Antibody variants against a DUF559 domain-containing protein

The binder, an antibody Fv, covers a helical surface on a DUF559 domain-containing protein from Alphaproteobacteria. Hydrophobic side chains lie there among polar and charged ones, including several arginines.

Target sequence: MPPIQTIRRARKLRRIMTPPEVILWQHLRRSPMGLKFRRQHPIGPYVLDFYRPSAKTGIEIDGAVNDMGENPEHDLHRNAWLCEHGIAIIRIPAREVLRTPETAVAALVSTCQR

Starting binder: VH: QVQLQESGPGLVKPSETLSLTCTVSGFSVSSYDLHWVRQAPGKGLEWLGVIEDEGKTNYNTPFTSRLTISVDTSKNQFSLKLSSVTAADTAVYYCARSSSSDFDHWGQGTLVTVSS VL: EIVLTQSPDFQSVTPKEKVTITCRASQSVSVLLHWYQQKPDQSPKLLIKHAEYLESGIPSRFSGSGSGTDFTLTINSLEAEDAATYYCQQSYSKPWTFGQGTKLEIK

This is the structural model for those sequences.
Amino acid sequence: MPPIQTIRRARKLRRIMTPPEVILWQHLRRSPMGLKFRRQHPIGPYVLDFYRPSAKTGIEIDGAVNDMGENPEHDLHRNAWLCEHGIAIIRIPAREVLRTPETAVAALVSTCQR
Amino acid sequence: QVQLQESGPGLVKPSETLSLTCTVSGFSVSSYDLHWVRQAPGKGLEWLGVIEDEGKTNYNTPFTSRLTISVDTSKNQFSLKLSSVTAADTAVYYCARSSSSDFDHWGQGTLVTVSS
Amino acid sequence: EIVLTQSPDFQSVTPKEKVTITCRASQSVSVLLHWYQQKPDQSPKLLIKHAEYLESGIPSRFSGSGSGTDFTLTINSLEAEDAATYYCQQSYSKPWTFGQGTKLEIK
């Protein structure tokens, strides 16, 4: 269960999505190929851009504006925590979401299907 | 490939209901957000509203009491009903889809004239 | 509601010239700003999405730039077939809105 501070932060962040997040969510909210996603999902002390609960898999957009101003040390702790808790991460380039969102979604879906 | 086509009466009397249907091919009406946009003669484009998945709608403020957008999945169509029309509703009506937030495909448009 | 104001309303241009059209939003729309071309008696056609990304099949002489409140559509070497009305559209906030349009004519 994420801490209450993390839950409150996630609710606040969901009101202020980056453009790539807004664009990607327009596709993911329709459950492509039956895959279910949540946006700005709190997990432990962190918030993932998107999350697929059935597979314990986070989806994050790389190359977007640095939204947290976090240093590399924080990123290392975050990745370690996620790994320790069995959370996989799929990363999608922001430029691909902005340029060809349908192609970016198709690639994500392909990665999600085993 | 992807096509949208408006159909319906070109002439509607004041106070009656304007009713249009958009027939789509090359995609399913359940896979995209579906919009109506209109353009009065010599004027700019005006967004009327959208129907999203599960039938959720959002209408531009001036139209909330008069506009109904609906979808018929079995016919791969969606429709517009605008009640209590006046001469101010005379326009070319377009159906369009959005993939993320832009209108990537439009119908040809159909002129609807509101006149006695 | 977010008002989009285009400039100029009208411009008469010579073929091969560079044309610049601006769109100013009454409040930030981030990069959720799109450009359309509409020729007489035709439906609008998407040119540029998300401020700067060229739609497939659109000639490379078209480009877009900007973020926040100030956006620009550029036609680097005008062709006769580019005579049309151009609209910007924001999708940051509903109701979605269009600019008033910019009409380009060939001299």
């Amino acid at each position: 269960m994420p801490p209450i501070q993390t839950i409150r932060r996630a609710r606040k962040l969901r009101r202020i999505m980056t453009p790539p997040e807004v664009i990607l969510w327009q596709h993911l909210r329709r459950s492509p190929m039956g895959l279910k996603f949540r946006r700005q999902h709190p997990i432990g002390p962190y918030v993932l851009d998107f999350y697929r609960p059935s597979a314990k898999t986070g989806i994050e957009i790389d190359g977007a504006v640095n939204d947290m101003g976090e240093n590399p040390e924080h990123d290392l702790h975050r990745n370690a925590w996620l790994c320790e808790h069995g959370i996989a991460i799929i990363r999608i380039p922001a430029r691909e979401v902005l340029r060809t969102p349908e192609t970016a979604v198709a690639a994500l879906v392909s990665t999600c299907q085993r | 490939q992807v096509q949208l086509q408006e159909s319906g009466p070109g002439l509607v009397k004041p106070s009656e209901t304007l009713s249009l249907t958009c027939t789509v091919s090359g995609f399913s009406v359940s896979s995209y957000d579906l919009h109506w946009v209109r353009q009065a003669p010599g004027k700019g484009l005006e967004w009327l509203g959208v129907i999203e998945d599960e039938g959720k709608t959002n209408y531009n403020t001036p139209f909330t009491s008069r506009l109904t957008i609906s979808v018929d999945t079995s016919k791969n169509q969606f429709s517009l009903k605008l009640s209590s029309v006046t001469a101010a509703d005379t326009a070319v009506y377009y159906c369009a889809r959005s993939s993320s937030s832009d209108f990537d495909h439009w119908g040809q448009g159909t002129l609807v004239t509101v006149s006695s | 509601e977010i008002v989009l104001t285009q400039s100029p309303d009208f411009q008469s241009v010579t073929p091969k010239e560079k044309v610049t059209i601006t769109c100013r939003a009454s409040q930030s729309v981030s990069v959720l700003l799109h450009w359309y071309q509409q020729k007489p008696d035709q439906s609008p056609k998407l040119l540029i999405k998300h401020a700067e990304y060229l739609e497939s099949g659109i000639p490379s002489r078209f480009s877009g730039s900007g973020s926040g409140t100030d956006f620009t559509l550029t036609i680097n070497s005008l062709e006769a077939e580019d005579a049309a009305t151009y609209y910007c559209q924001q999708s940051y906030s509903k109701p979605w809105t269009f600019g008033q349009g910019t009409k380009l004519e060939i001299k």

Binder residues carry H: for the heavy chain or L: for the light chain, and target residues have no prefix. Numbering is sequential along each chain. The template is the best design so far. All structures and binding outcomes here are computed, and remain to be checked by experiment.

Round 1. Problem: H:S101 in CDR-H3 has no steady target contact, while L:Y53 in CDR-L2 rests against L98 and R99. Would I regret ordering H:S101Y together with L:Y53F?

Solution: No, predicted binding improves greatly, and this variant becomes the template. H:Y101 lies against V22, I23 and Q26, and L:F53 adds R95 to the old contacts. Hydrogen bonds also form from H:D33 to Q26 and from H:S100 to H27. Burying more nonpolar surface probably helps, though neither substitution can take sole credit.

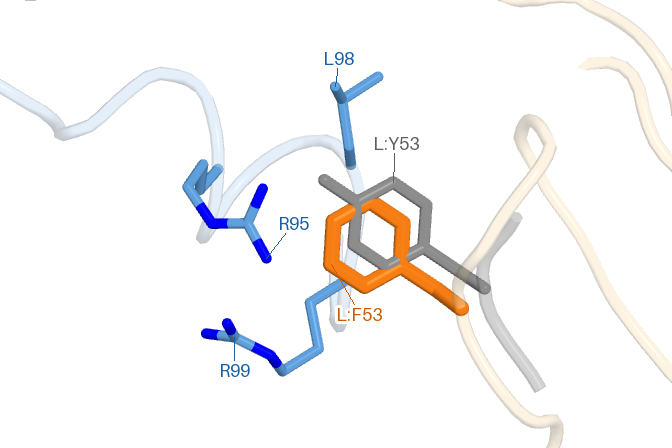
L:Y53F beside R95, L98 and R99, with the old side chain gray, the new one orange and target residues blue. Dashes in these pictures mark polar contacts in a single prediction; the description keeps to bonds found in a majority of the models.

Round 2. Problem: L:H50 in CDR-L2 touches I23 and L98 and hydrogen-bonds to the L98 backbone. What is the likely effect of L:H50V?

Solution: A large loss in predicted binding. The variant has no reliable modelled pose, but valine is shorter than histidine and its side chain cannot supply that hydrogen bond.

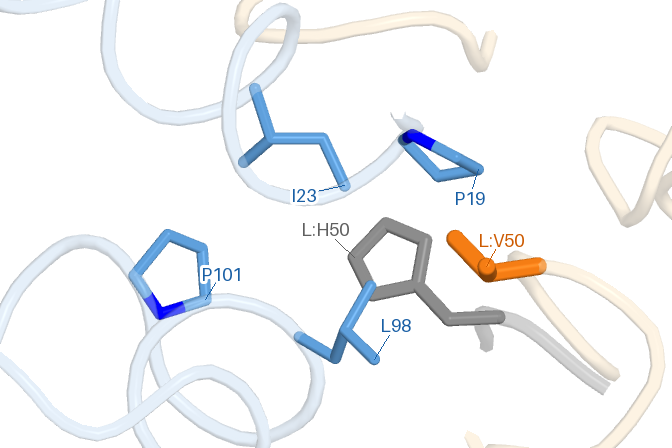
L:H50V with target residues P19, I23, L98 and P101.

Round 3. Problem: H:D53 in CDR-H2 forms a salt bridge with R29 and leans on R30. Would H:D53T hurt the binder's grip?

Solution: No, binding is expected to hold steady, and the template stays. Threonine only grazes R29, and H:D33 also loses its bridge to that arginine, but H:E54 gains one. Neighboring acids seem able to cover for each other.

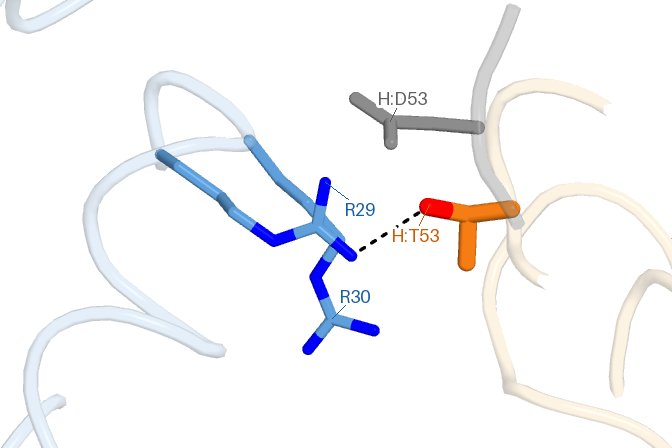
H:D53T with target residues R29 and R30.

Round 4. Problem: H:E52 in CDR-H2 also makes a salt bridge with R29. Is H:E52Q worse at binding than the template?

Solution: No, they are predicted to be comparable, and the substitution is not kept. Neutral glutamine makes only faint contact with R29 and R30. With other acids nearby, this bridge appears dispensable.

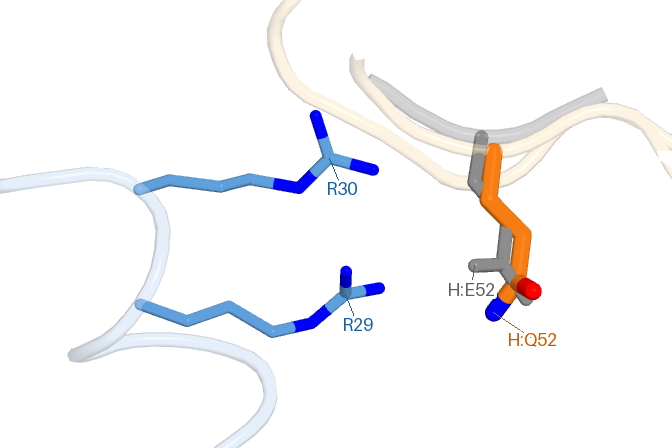
H:E52Q with target residues R29 and R30.

Round 5. Problem: H:D104 in CDR-H3 sits near E102, another negative charge. Is H:D104I predicted to bind more strongly?

Solution: No, it appears comparable, so the template stands. Isoleucine makes no lasting target contact, while H:D53 gains a salt bridge to R30 and H:S100 a hydrogen bond to E102. These changes bring no clear benefit, which suggests the repulsion is mild.

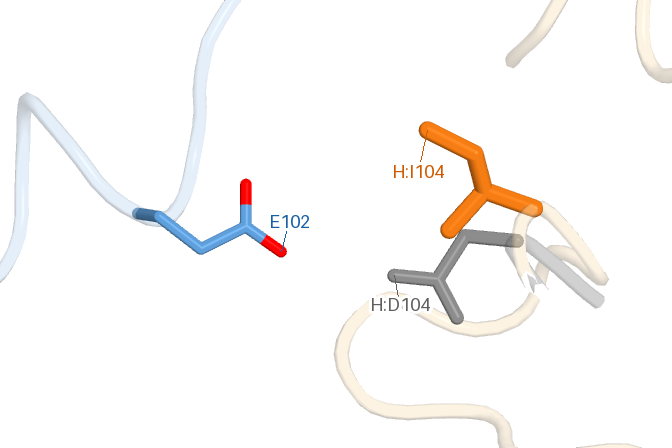
H:D104I with target residue E102.

Round 6. Problem: L:L32 in CDR-L1 sits against P19 and I23. Is binding gained or reduced with L:L32Y?

Solution: Reduced, by prediction. Tyrosine keeps both contacts and reaches V22, and H:Y101 gains a hydrogen bond to Q26. However, L:V31 leaves L98, and H:S30 loses its backbone hydrogen bond to R30. The larger ring may shift how the whole binder sits.

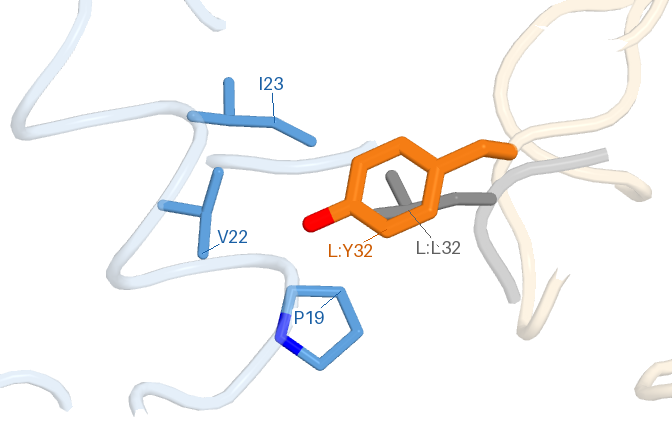
L:L32Y with target residues P19, V22 and I23.

Round 7. Problem: H:Y101 covers V22, I23 and Q26, and L:S30 in CDR-L1 touches P19. Would I regret ordering H:Y101S with L:S30Q?

Solution: Probably, since modelled binding gets worse. L:Q30 still touches P19, but H:S101 has no stable partner, and the hydrogen bonds from H:D33 to Q26 and H:S100 to H27 disappear. Losing the ring is the likelier cause, although the pair does not isolate it.

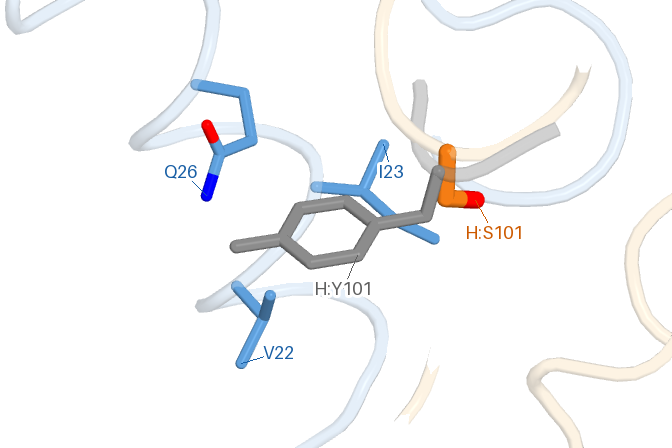
H:Y101S with target residues V22, I23 and Q26.

Round 8. Problem: The template retains H:Y101 against V22, I23 and Q26. What is the likely effect of H:Y101F?

Solution: No real change in predicted binding, and tyrosine stays. Phenylalanine meets the same residues, implying that the ring matters more than its hydroxyl.

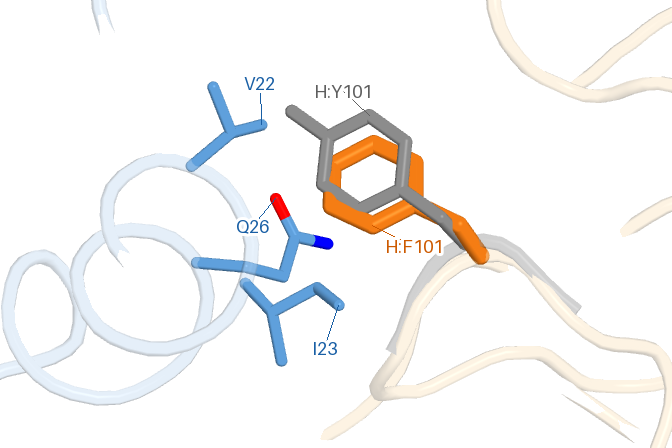
H:Y101F with target residues V22, I23 and Q26.

Round 9. Problem: L:H50 contacts I23 and L98, with a hydrogen bond to the latter's backbone. Would L:H50L hurt the binder's grip?

Solution: Yes, it is predicted to weaken binding sharply, and no dependable pose emerges. Leucine is closer to histidine in size than valine is, so the site seems to need the flat ring, its hydrogen bond, or both.

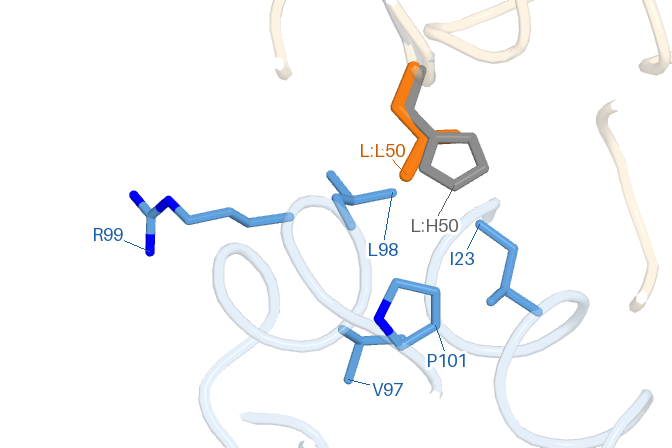
L:H50L laid onto the template's pose, near I23, L98, R99 and P101.

Round 10. Problem: L:F53 lies against R95, L98 and R99. Is L:F53E worse at binding than the template?

Solution: Yes, it is computed to be far worse, with no trustworthy pose. Glutamate might seem a match for two arginines, but it probably cannot replace a ring resting on leucine and the arginines' long side chains.

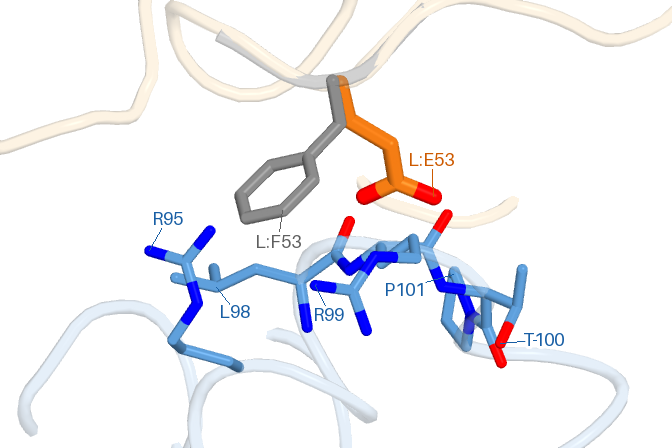
L:F53E laid onto the template's pose, near R95, L98 and R99.

Round 11. Problem: H:S99 in CDR-H3 hydrogen-bonds to E102 and, through its backbone, to H27. Is H:S99P predicted to bind more strongly?

Solution: Yes, it appears to, and it becomes the template. Proline keeps the H27 bond but gives up the one to E102. Q26 gains a hydrogen bond from the H:S98 backbone and loses that from H:D33. Proline's restricted backbone may hold the loop in a shape suited to binding.

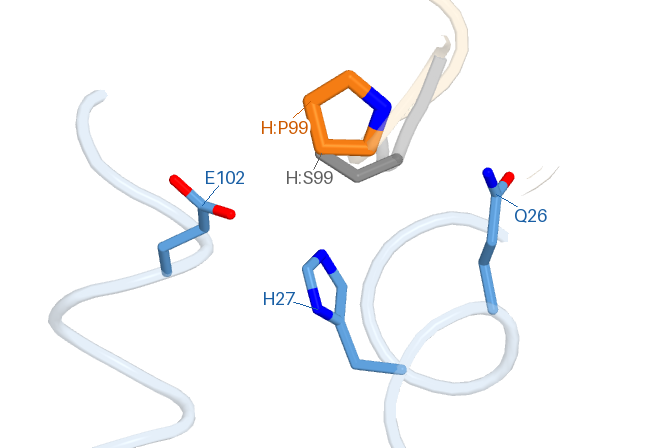
H:S99P with target residues Q26, H27 and E102.

Round 12. Problem: L:F53 still rests on R95, L98 and R99. Is binding gained or reduced with L:F53W?

Solution: Predicted binding is greatly reduced. Tryptophan touches the same residues, but neighboring L:E52 loses its salt bridge to R95. The bulkier ring may crowd the site, though the contacts hardly explain so large a drop.

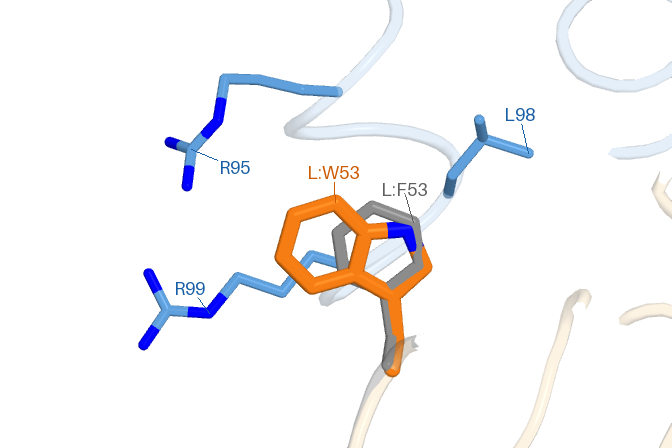
L:F53W with target residues R95, L98 and R99.

Round 13. Problem: In CDR-L2, L:E52 pairs with R95, while L:F53 meets R95, L98 and R99. Would I regret ordering L:E52G with L:F53E?

Solution: Probably, as computed binding gets far worse and the pose is uncertain. L:F53E alone causes a large loss in round 10, so the glycine's contribution cannot be judged.

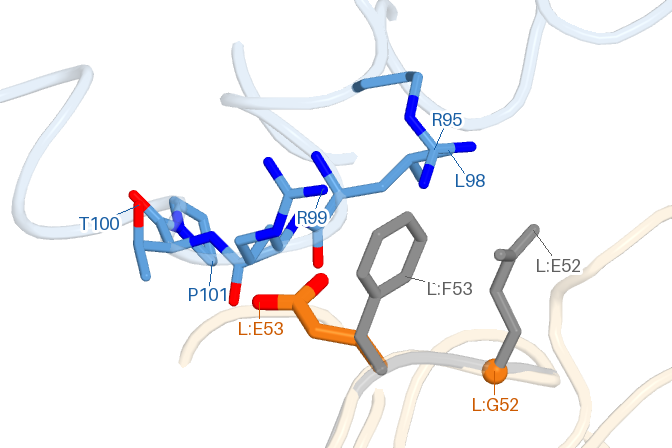
L:E52G and L:F53E laid onto the template's pose, near R95, L98 and R99.

Round 14. Problem: L:F53 presents an aromatic ring to R95, L98 and R99. What is the likely effect of L:F53L?

Solution: A large predicted loss, with no convincing pose. Hydrophobicity alone seems insufficient, and a flat ring of phenylalanine's size probably fits these residues better than a branched chain.

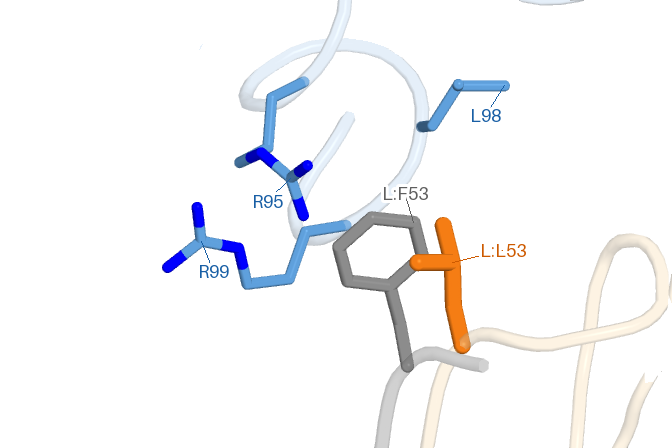
L:F53L with target residues R95, L98 and R99.

Round 15. Problem: H:S98 in CDR-H3 hydrogen-bonds to Q26 through its backbone. Would H:S98L hurt the binder's grip?

Solution: Yes, binding is expected to weaken. Leucine finds no steady contact, H:P99 and H:S100 lose their hydrogen bonds to H27, and H:S100 leaves P101. New contacts from H:Y32 and H:R97 to E102, and from H:E52 to R29, do not compensate. A bulky nonpolar group may displace the loop.

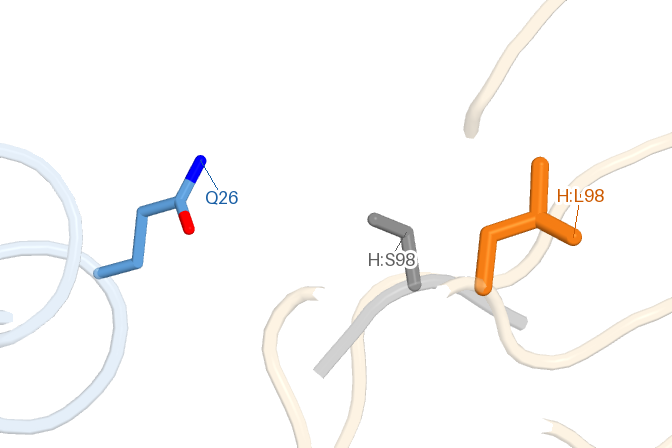
H:S98L with target residue Q26.

Round 16. Problem: H:P99 makes a backbone hydrogen bond to H27. Is H:P99T worse at binding than the template?

Solution: Yes, it is predicted to be worse. Threonine keeps that bond and, like serine, adds one to E102, but backbone bonds from H:Y32 to R30 and H:S98 to Q26 are lost. Loop shape again seems to outweigh the E102 bond.

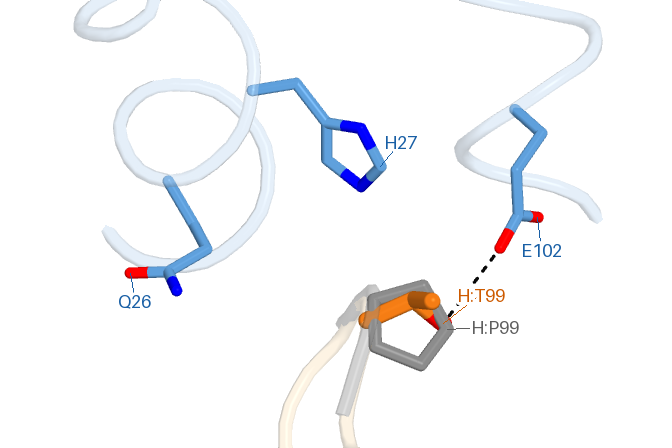
H:P99T with target residues Q26, H27 and E102.

Round 17. Problem: The template's H:S98 reaches Q26 with a backbone hydrogen bond. Is H:S98D predicted to bind more strongly?

Solution: Yes, it appears stronger and becomes the template. Aspartate hydrogen-bonds to Q26, as H:D33 does once more. H:Y32 settles against E102 and H:E52 bridges to R29, while H:S100 loses its bond to H27. A short hydrogen-bond acceptor plausibly suits the amide of Q26.

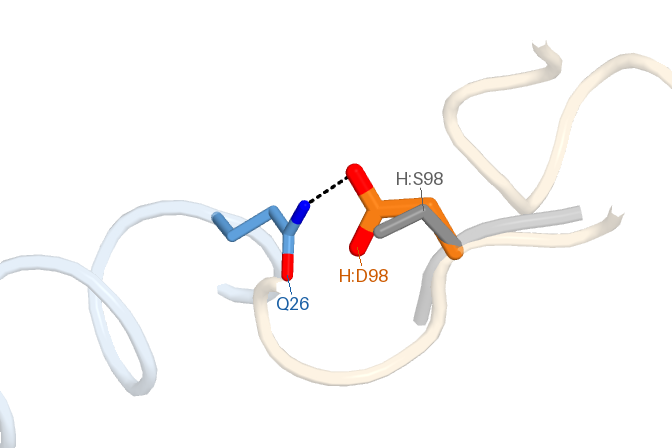
H:S98D with target residue Q26.

The best design overall is the round 17 variant, which carries H:S98D, H:S99P, H:S101Y and L:Y53F. It is predicted to bind far better than the starting binder, and its interface is modelled with confidence.

Final binder: VH: QVQLQESGPGLVKPSETLSLTCTVSGFSVSSYDLHWVRQAPGKGLEWLGVIEDEGKTNYNTPFTSRLTISVDTSKNQFSLKLSSVTAADTAVYYCARDPSYDFDHWGQGTLVTVSS VL: EIVLTQSPDFQSVTPKEKVTITCRASQSVSVLLHWYQQKPDQSPKLLIKHAEFLESGIPSRFSGSGSGTDFTLTINSLEAEDAATYYCQQSYSKPWTFGQGTKLEIK

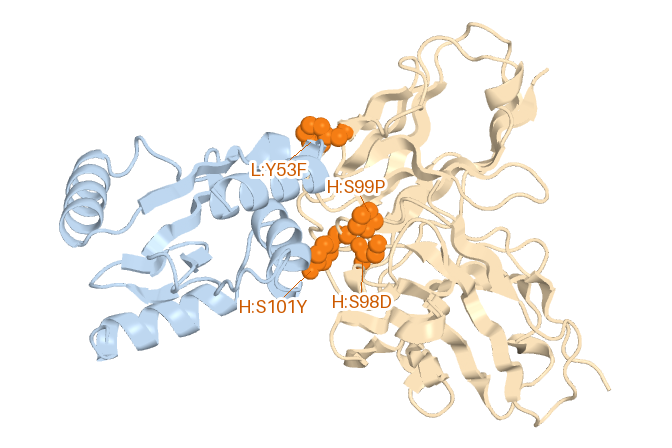
The final complex, with the target pale blue, the binder pale orange and side chains that differ from the start as orange spheres.

On the light chain, the predictions favor histidine at L:50, against I23 and the L98 backbone, and phenylalanine at L:53, against R95, L98 and R99. These are the least forgiving positions tested. Avoid valine or leucine at L:50, and glutamate, leucine or tryptophan at L:53. At L:32, leucine fares better than the larger tyrosine.

In CDR-H3, the predictions favor aspartate at H:98 for Q26, proline at H:99, and an aromatic ring at H:101 over V22 and I23, where tyrosine and phenylalanine are comparable. Leucine at H:98 and serine or threonine at H:99 fare worse. Acidic heavy-chain residues meet R29 and R30, although H:E52 or H:D53 can individually lose its charge at little predicted cost.